# An antibody at the asparagine loop of a DUF3489 protein

An asparagine on a short loop, between a helix and a stretch of β-sheet, marks the centre of this site on a DUF3489 domain-containing protein from Hyphomicrobiales. The binder is an antibody Fv with a heavy chain (HC) and a light chain (LC).

Target sequence: MAPGRGEPPVTKISKSSKNAVASTKAQKIISLLQRNAGATIAELSKATGWQAHSVRGFLSGTLKKRGFQIKSSQKEGKPRRYVIAGGDQ

Starting design: VH: EVQLVESGAEVKKPGSSVKVSCMASGGTFSDSAFSWVRQAPGQGLEWMGGIELIFGITNYAQKFQGRVTITADASTSTVYMELSSLRSEDTAVYYCARNRSADDDDRGNDAMDVWGQGTTVTVSS VL: QSALTQPASLSGSPGQSITISCSGSSSDIGIGDYVSWYQQHPGKAPKLIIYDVSKRSSGVSDRLSGSKSGTTASLTISGLQAEDEADYYCSSRSSGGKAVFGGGTKLTVL

Structure prediction before any mutation:
Amino acid sequence: MAPGRGEPPVTKISKSSKNAVASTKAQKIISLLQRNAGATIAELSKATGWQAHSVRGFLSGTLKKRGFQIKSSQKEGKPRRYVIAGGDQ
Amino acid sequence: EVQLVESGAEVKKPGSSVKVSCMASGGTFSDSAFSWVRQAPGQGLEWMGGIELIFGITNYAQKFQGRVTITADASTSTVYMELSSLRSEDTAVYYCARNRSADDDDRGNDAMDVWGQGTTVTVSS
Amino acid sequence: QSALTQPASLSGSPGQSITISCSGSSSDIGIGDYVSWYQQHPGKAPKLIIYDVSKRSSGVSDRLSGSKSGTTASLTISGLQAEDEADYYCSSRSSGGKAVFGGGTKLTVL
Repeated sequence: MAPGRGEPPVTKISKSSKNAVASTKAQKIISLLQRNAGATIAELSKATGWQAHSVRGFLSGTLKKRGFQIKSSQKEGKPRRYVIAGGDQ
Repeated sequence: EVQLVESGAEVKKPGSSVKVSCMASGGTFSDSAFSWVRQAPGQGLEWMGGIELIFGITNYAQKFQGRVTITADASTSTVYMELSSLRSEDTAVYYCARNRSADDDDRGNDAMDVWGQGTTVTVSS
Repeated sequence: QSALTQPASLSGSPGQSITISCSGSSSDIGIGDYVSWYQQHPGKAPKLIIYDVSKRSSGVSDRLSGSKSGTTASLTISGLQAEDEADYYCSSRSSGGKAVFGGGTKLTVL
């Protein structure tokens, strides 16, 4: 049983639904970036409903501040893919 | 059509190392990810680690950290798994598996959709 | 010890339905949609049957279906046949980009 959320306590009054929605979408981005092939900005936009610039800002700002290491790679003729570098290092 | 062919059975002494090869045919090797999974006699499947070639990332199960090394050689389309400091409990069948490629669809690239035939490694005491 | 919990064995009669459970932590099952299921007959390599919780691998019968609720994934086999007798493993990607397997379920068709 791991509650695993960085959310404020339940006793906090008012606006919790907007934070929960943002946290859920953030968790979805992180989950997609942890898969073997990672994700493209378009795939992350589709999964969250966010515009591309918001996704890019989240990767470069929020995830970086949380300590995630983001790698990217691009094959000729295909969109750039992003991944959270995990594993042994 | 992707196929994985593993190297032949090995008999090893405790304290030695083993290196199993897995040759991939079909598909695009450099866009792929591969996993190594072992199965001791009468036991379940145990994920050992994997290599993802788009980004050059390896991941190892904590249990094998420090004893396992997974590498790839694109010129021969071959993935290798080396397990060192062998013990009798390392006696198992070692499978390589390809994780689904992003080219197959946009999803499912963590699932192991193609499997080698398995390599039996016996560590005799 | 396995991070994903499955019953060690189950049995059913031909024509019946059975469900194999796979329980884990929120980080192993609850958040992501990447639970997969593997079938293994004696002496054979595992075969992918279900991926992304509910998608059937190519050539897999529609008698097999997958689902997830909370932190429990389920594989349901309807219309049991002798060929369904095998070991079944669930798998998911854990946090940190590592995979985990359930302990396996031996399914007997009586």

Every structure and outcome here is computed rather than measured, with each effect judged by comparing predicted interfaces. Each variant is made from, and compared with, the best design so far, called the template. Numbering is sequential along each chain and follows no antibody scheme. Binder residues carry HC or LC, while unprefixed residues, such as that asparagine, N36, belong to the target.

## The light chain beside the asparagine loop

LC Y34I+R93S+G96S changes CDR-L1 and CDR-L3 together. LC Y34 rests against R35, LC R93 hydrogen-bonds to N36 and the Q34 backbone, and LC G96 grazes Q34 and G86. Set against the template, this variant is predicted to be a far weaker binder. It has no reliable placement on the target, and the three substitutions cannot be weighed separately here.

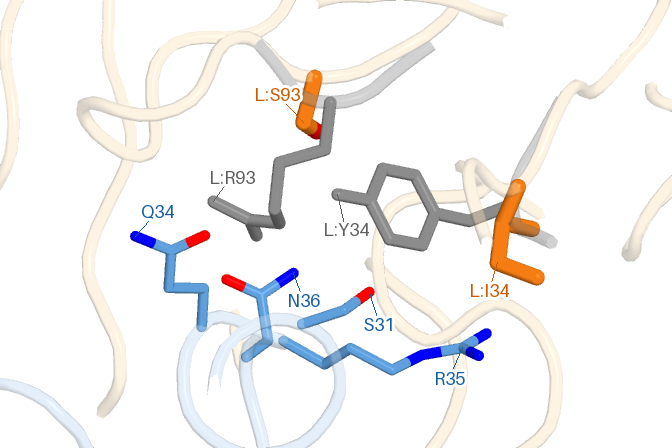
LC Y34I+R93S overlaid on the template's pose near S31, Q34, R35 and N36, with old side chains gray, new ones orange and target residues blue. Here and below, any dashes link polar atoms that lie close in one sampled model; the text counts only contacts that most of the models share.

LC R93Q changes only the arginine that bonds to Q34 and N36. It is likely to be highly detrimental to predicted binding, and no dependable pose emerges. Glutamine can still donate hydrogen bonds, so arginine's reach or charge may be what matters.

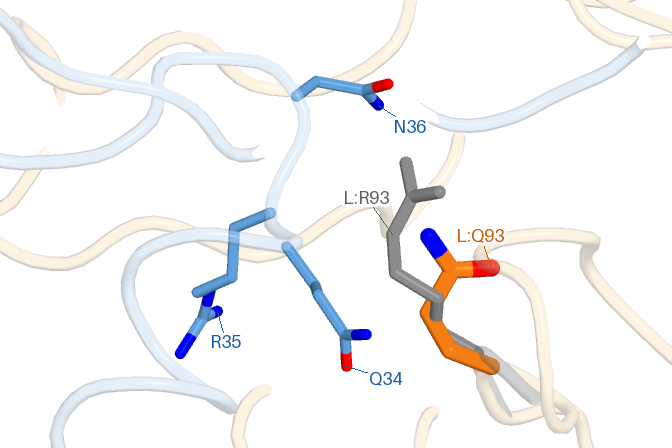
LC R93Q overlaid on the template's pose beside Q34, R35 and N36.

LC R93M replaces the same hydrogen-bonding arginine with a long, nonpolar side chain. The model expects binding to fall steeply, and again the placement is uncertain. Since neither polarity nor a flexible chain suffices, the template probably relies on the guanidinium group itself.

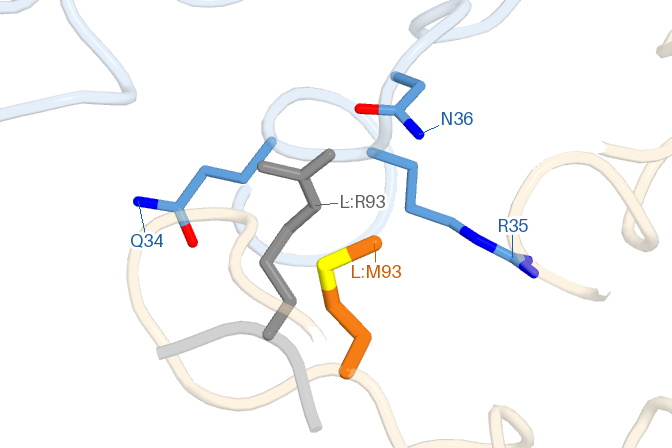
LC R93M beside Q34, R35 and N36.

## The heavy chain across the loop and strands

HC F55P + LC D33R+D52K alters both chains. HC F55 lies on a strand surface formed by K71, S72, S73, R81 and V83. LC D33 brushes R35, and LC D52 forms a salt bridge with it. Predicted binding goes down sharply, leaving no trustworthy pose. Losing the aromatic ring and placing positive charges near R35 could each contribute.

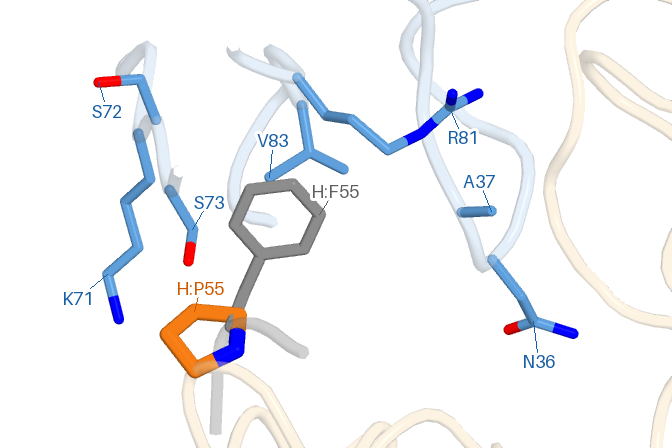
HC F55P overlaid on the template's pose near K71, S72, S73, R81 and V83.

HC D31R reverses the charge of a CDR-H1 residue that pairs with K75. The variant is modelled as roughly equivalent to the template and is not kept. The arginine only grazes S73, and the pose shifts, separating HC E52 from N36 and HC F55 from R81. The salt bridge appears dispensable in this setting.

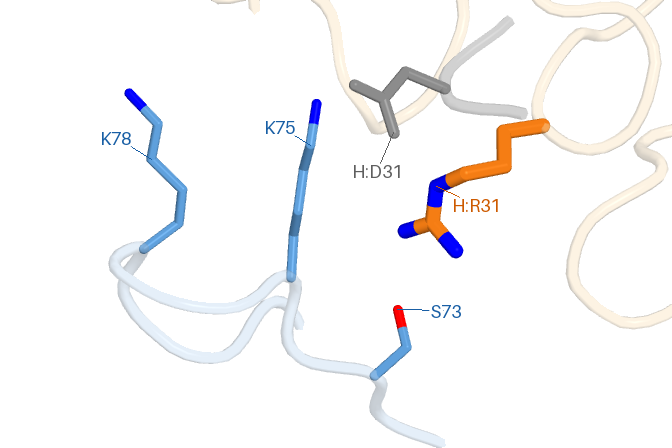
HC D31R near S73, K75 and K78.

In HC E52K+F55Y+D106T, the original glutamate touches N36, the phenylalanine covers the strands, and the aspartate has no lasting target contact. The combination is likely neutral for predicted binding, so the template stands. HC K52 still touches N36, and HC T106 brushes R35. HC Y55 keeps most of the ring's packing and hydrogen-bonds to the A37 backbone, suggesting that this surface accepts either aromatic residue.

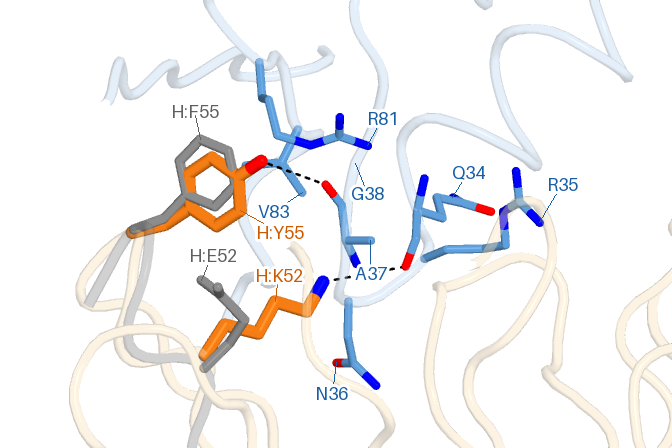
HC E52K+F55Y near N36, A37, G38, R81 and V83.

HC D110P replaces a CDR-H3 aspartate that leans on R35 and hydrogen-bonds to both the backbone and side chain of N36. The model expects binding to fall, and cannot place the variant reliably. Proline has no carboxylate to accept those bonds and may also distort the antibody loop.

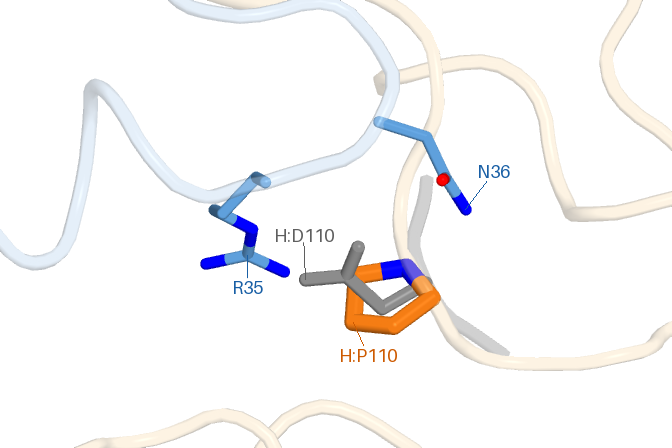
HC D110P overlaid on the template's pose beside R35 and N36.

HC E52R puts arginine in place of the CDR-H2 glutamate that touches N36. Predicted binding goes up, and this variant becomes the template. HC R52 retains the N36 contact and adds a hydrogen bond to the I84 backbone. Elsewhere HC N99 settles against N36, while HC F55 leaves K71 and LC D52 loses its salt bridge to R35. The gain plausibly comes from a donor long enough to reach the strand.

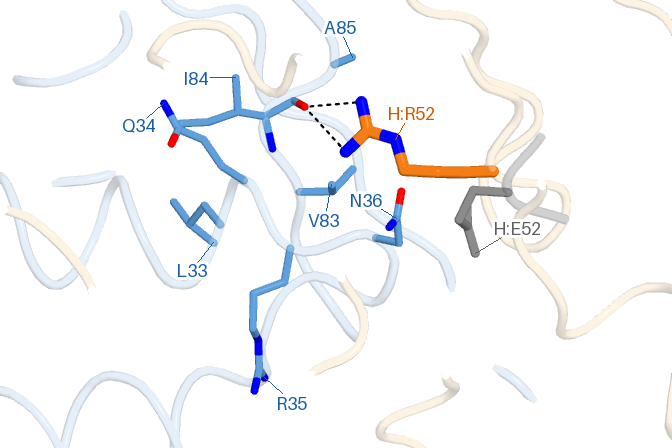
HC E52R with N36, V83, I84 and A85.

## In and around CDR-L3 and CDR-H2

LC S94T adds a methyl group to a serine that just reaches Q34. The variant is predicted to bind about as well as the template and is set aside. The threonine makes no stable contact, and HC N99 slips off N36. This marginal position seems to contribute little.

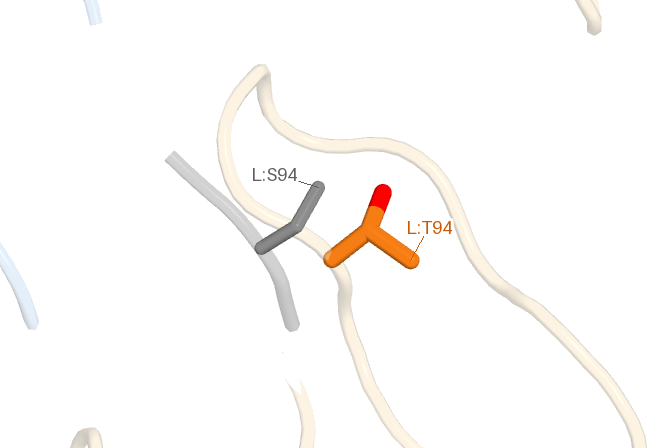
LC S94T, with no target residue close enough to draw.

HC T58A trims a CDR-H2 threonine that has no persistent contact with the target. It is likely beneficial for predicted binding and is carried forward. The alanine also stays clear of the target, but HC I54 now meets A37 and LC R93 rests against R35. The effect is presumably indirect, perhaps through how the loop sits.

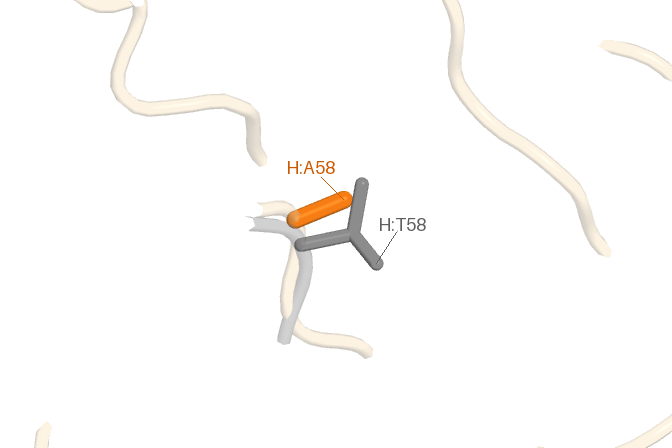
HC T58A, with no target residue in drawing range.

HC I57L+N99D + LC S94T changes an isoleucine lying against K71 and A85, an asparagine touching N36, and the serine near Q34. The model expects binding to rise, and all three substitutions enter the template. HC L57 keeps the same partners, HC D99 only brushes N36, and LC T94 has no steady partner, while LC R93 loses its packing against R35. These contacts do not explain the gain, and no single substitution can take the credit.

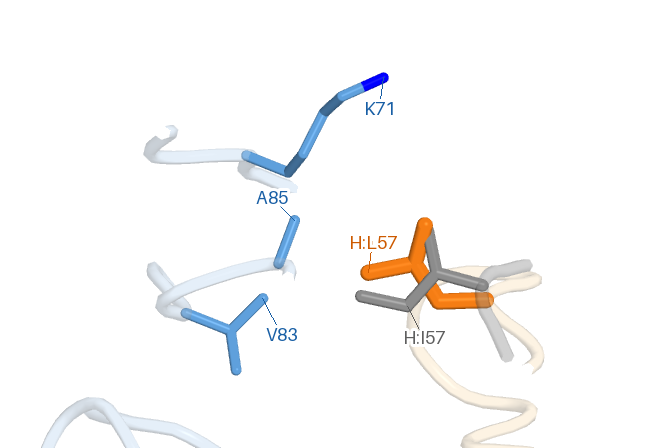
HC I57L beside K71, V83 and A85.

In HC R52S+F55D + LC S95D, the outgoing arginine links N36 and I84, the phenylalanine covers A37, S72, S73 and R81 through V83, and the serine grazes Q34 and D88. Predicted binding goes down a long way. In a shifted pose, HC S52 bonds to the N36 backbone but misses I84, HC D55 touches K71 and V83, and LC D95 skims Q34. HC T28 gains a hydrogen bond to K75, HC D31 trades its K75 salt bridge for a bond to S73, and HC I54 loses A37 and S73. The new polar contacts probably cannot replace the ring's broad packing and the arginine's reach.

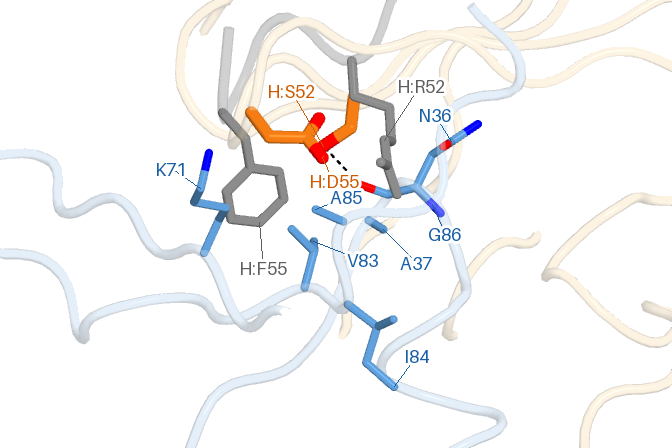
HC R52S+F55D near N36, A37, K71, V83 and I84.

LC G97Q gives a side chain to a glycine that lightly touches Q34. Set against the template, the variant is a weaker binder in the prediction. Yet the glutamine lies against Q34 and hydrogen-bonds to the backbones of L33, Q34 and I84, so the contacts do not account for the loss. Glycine may allow a loop shape that glutamine strains.

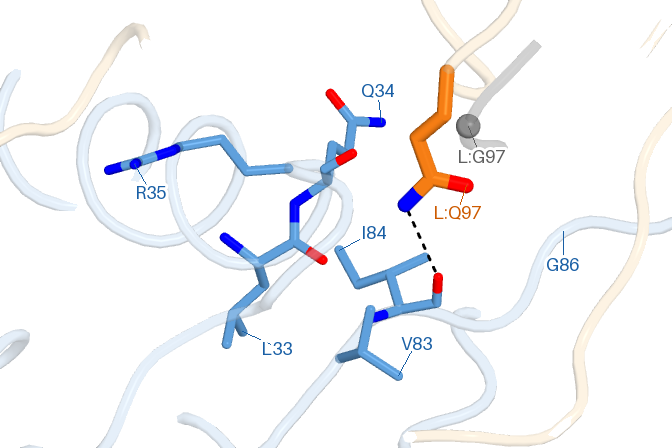
LC G97Q with L33, Q34 and I84.

## CDR-H3 and its neighbouring loops

HC F55R+R107G + LC I31A replaces the ring on the strands, a CDR-H3 arginine, and an isoleucine now without a steady target contact. HC R107 lies along R35, bonds to it through its own backbone, and forms a salt bridge with E43. The combination is likely very detrimental to predicted binding, and yields no credible pose. The result fits a need for an aromatic residue at HC 55, though the other substitutions may share the blame.

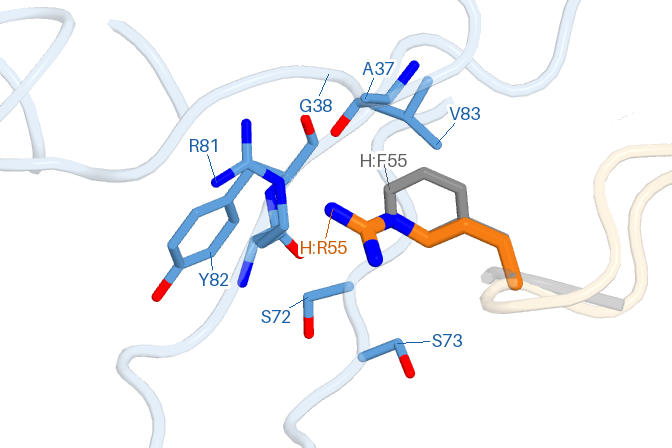
HC F55R overlaid on the template's pose near A37, S73, R81, Y82 and V83.

HC R107Y changes only that partner of R35 and E43. The model expects binding to rise, and the tyrosine joins the template. It lies against K28 and L32 on a target helix. HC F55 gains G38 and the HC D99 backbone bonds to N36, while LC Y34 loses S31 and R35. A ring against leucine and the hydrocarbon part of lysine may be worth more than a salt bridge that competes with water.

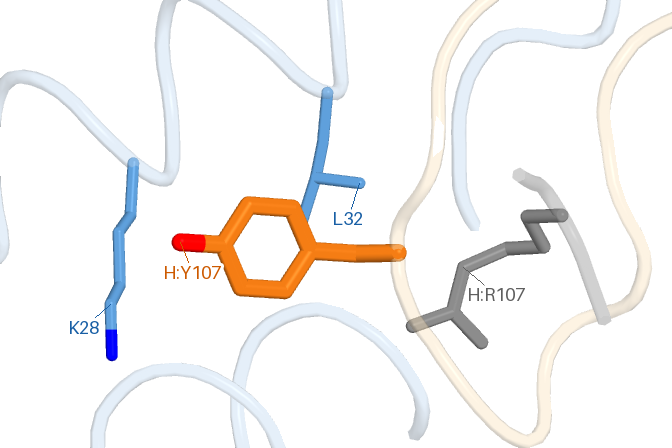
HC R107Y beside K28 and L32, with the earlier binder overlaid on the new pose.

HC T28S+R100I+A102V changes a threonine that grazes K75 and two CDR-H3 residues with no lasting target contact. Predicted binding goes up, and the substitutions are kept. None of the new side chains steadily touches the target, so the cause is unclear. The β-branched isoleucine and valine might help shape CDR-H3, but no variant isolates them.

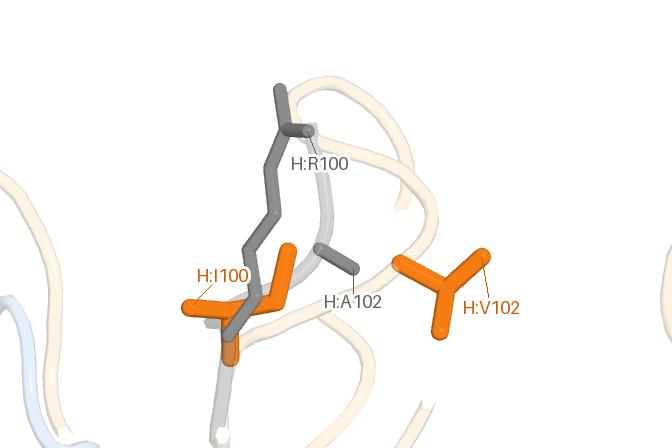
HC R100I+A102V, with no target residue near enough to show.

HC R52D puts a short, acidic side chain in place of the arginine that touches N36 and bonds to I84. The variant is predicted to be a far weaker binder than the template, with no reliable pose. Aspartate cannot donate the bond to I84, and, being shorter than the original glutamate, it may also fit less well against N36.

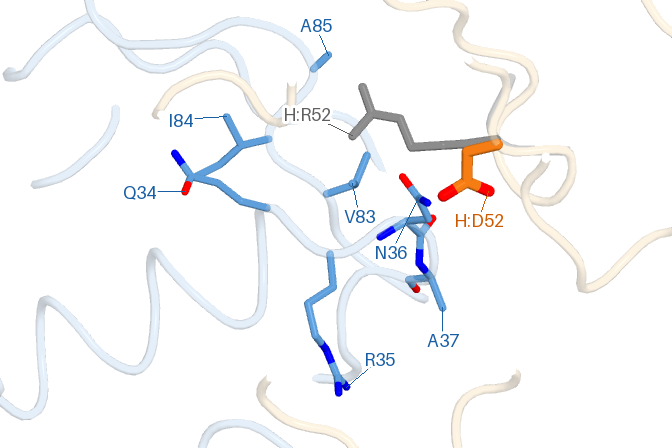
HC R52D overlaid on the template's pose near N36, V83, I84 and A85.

## The whole interface

The best design carries HC T28S+E52R+I57L+T58A+N99D+R100I+A102V+R107Y + LC S94T. It is predicted to bind far better than the starting design, and its interface is modelled with confidence.

Final design: VH: EVQLVESGAEVKKPGSSVKVSCMASGGSFSDSAFSWVRQAPGQGLEWMGGIRLIFGLANYAQKFQGRVTITADASTSTVYMELSSLRSEDTAVYYCARDISVDDDDYGNDAMDVWGQGTTVTVSS VL: QSALTQPASLSGSPGQSITISCSGSSSDIGIGDYVSWYQQHPGKAPKLIIYDVSKRSSGVSDRLSGSKSGTTASLTISGLQAEDEADYYCSSRTSGGKAVFGGGTKLTVL

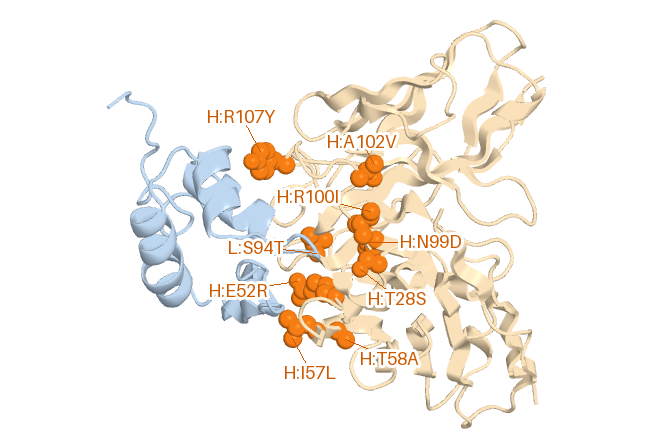
The final complex, with the target pale blue, the binder pale orange and side chains that differ from the start as orange spheres.

The predictions favor a binder that surrounds N36 with hydrogen-bonding groups. Aspartate at HC 110 holds its side chain and backbone, while arginine at HC 52 lies against it and reaches the I84 backbone. Arginine is also favored at LC 93, although that evidence comes from the starting design and the final interface is dominated by the heavy chain.

Around this polar centre, the predictions favor broad packing. An aromatic ring at HC 55 covers the strands, flanked by aliphatic residues at HC 54 and HC 57. Tyrosine is preferred to arginine at HC 107, facing the helices, though its exact seat is uncertain because in the final design it lies on K46 and A47. At the rim, HC D31 pairs with K75 and K78, but its charge could be reversed at little predicted cost in the starting design.

The predictions argue against proline at HC 110, aspartate at HC 52, and glutamine or methionine at LC 93. They also disfavor losing the aromatic ring at HC 55, although that is only tested alongside other substitutions. At LC 97 they favor keeping glycine over glutamine, despite the extra hydrogen bonds that glutamine offers.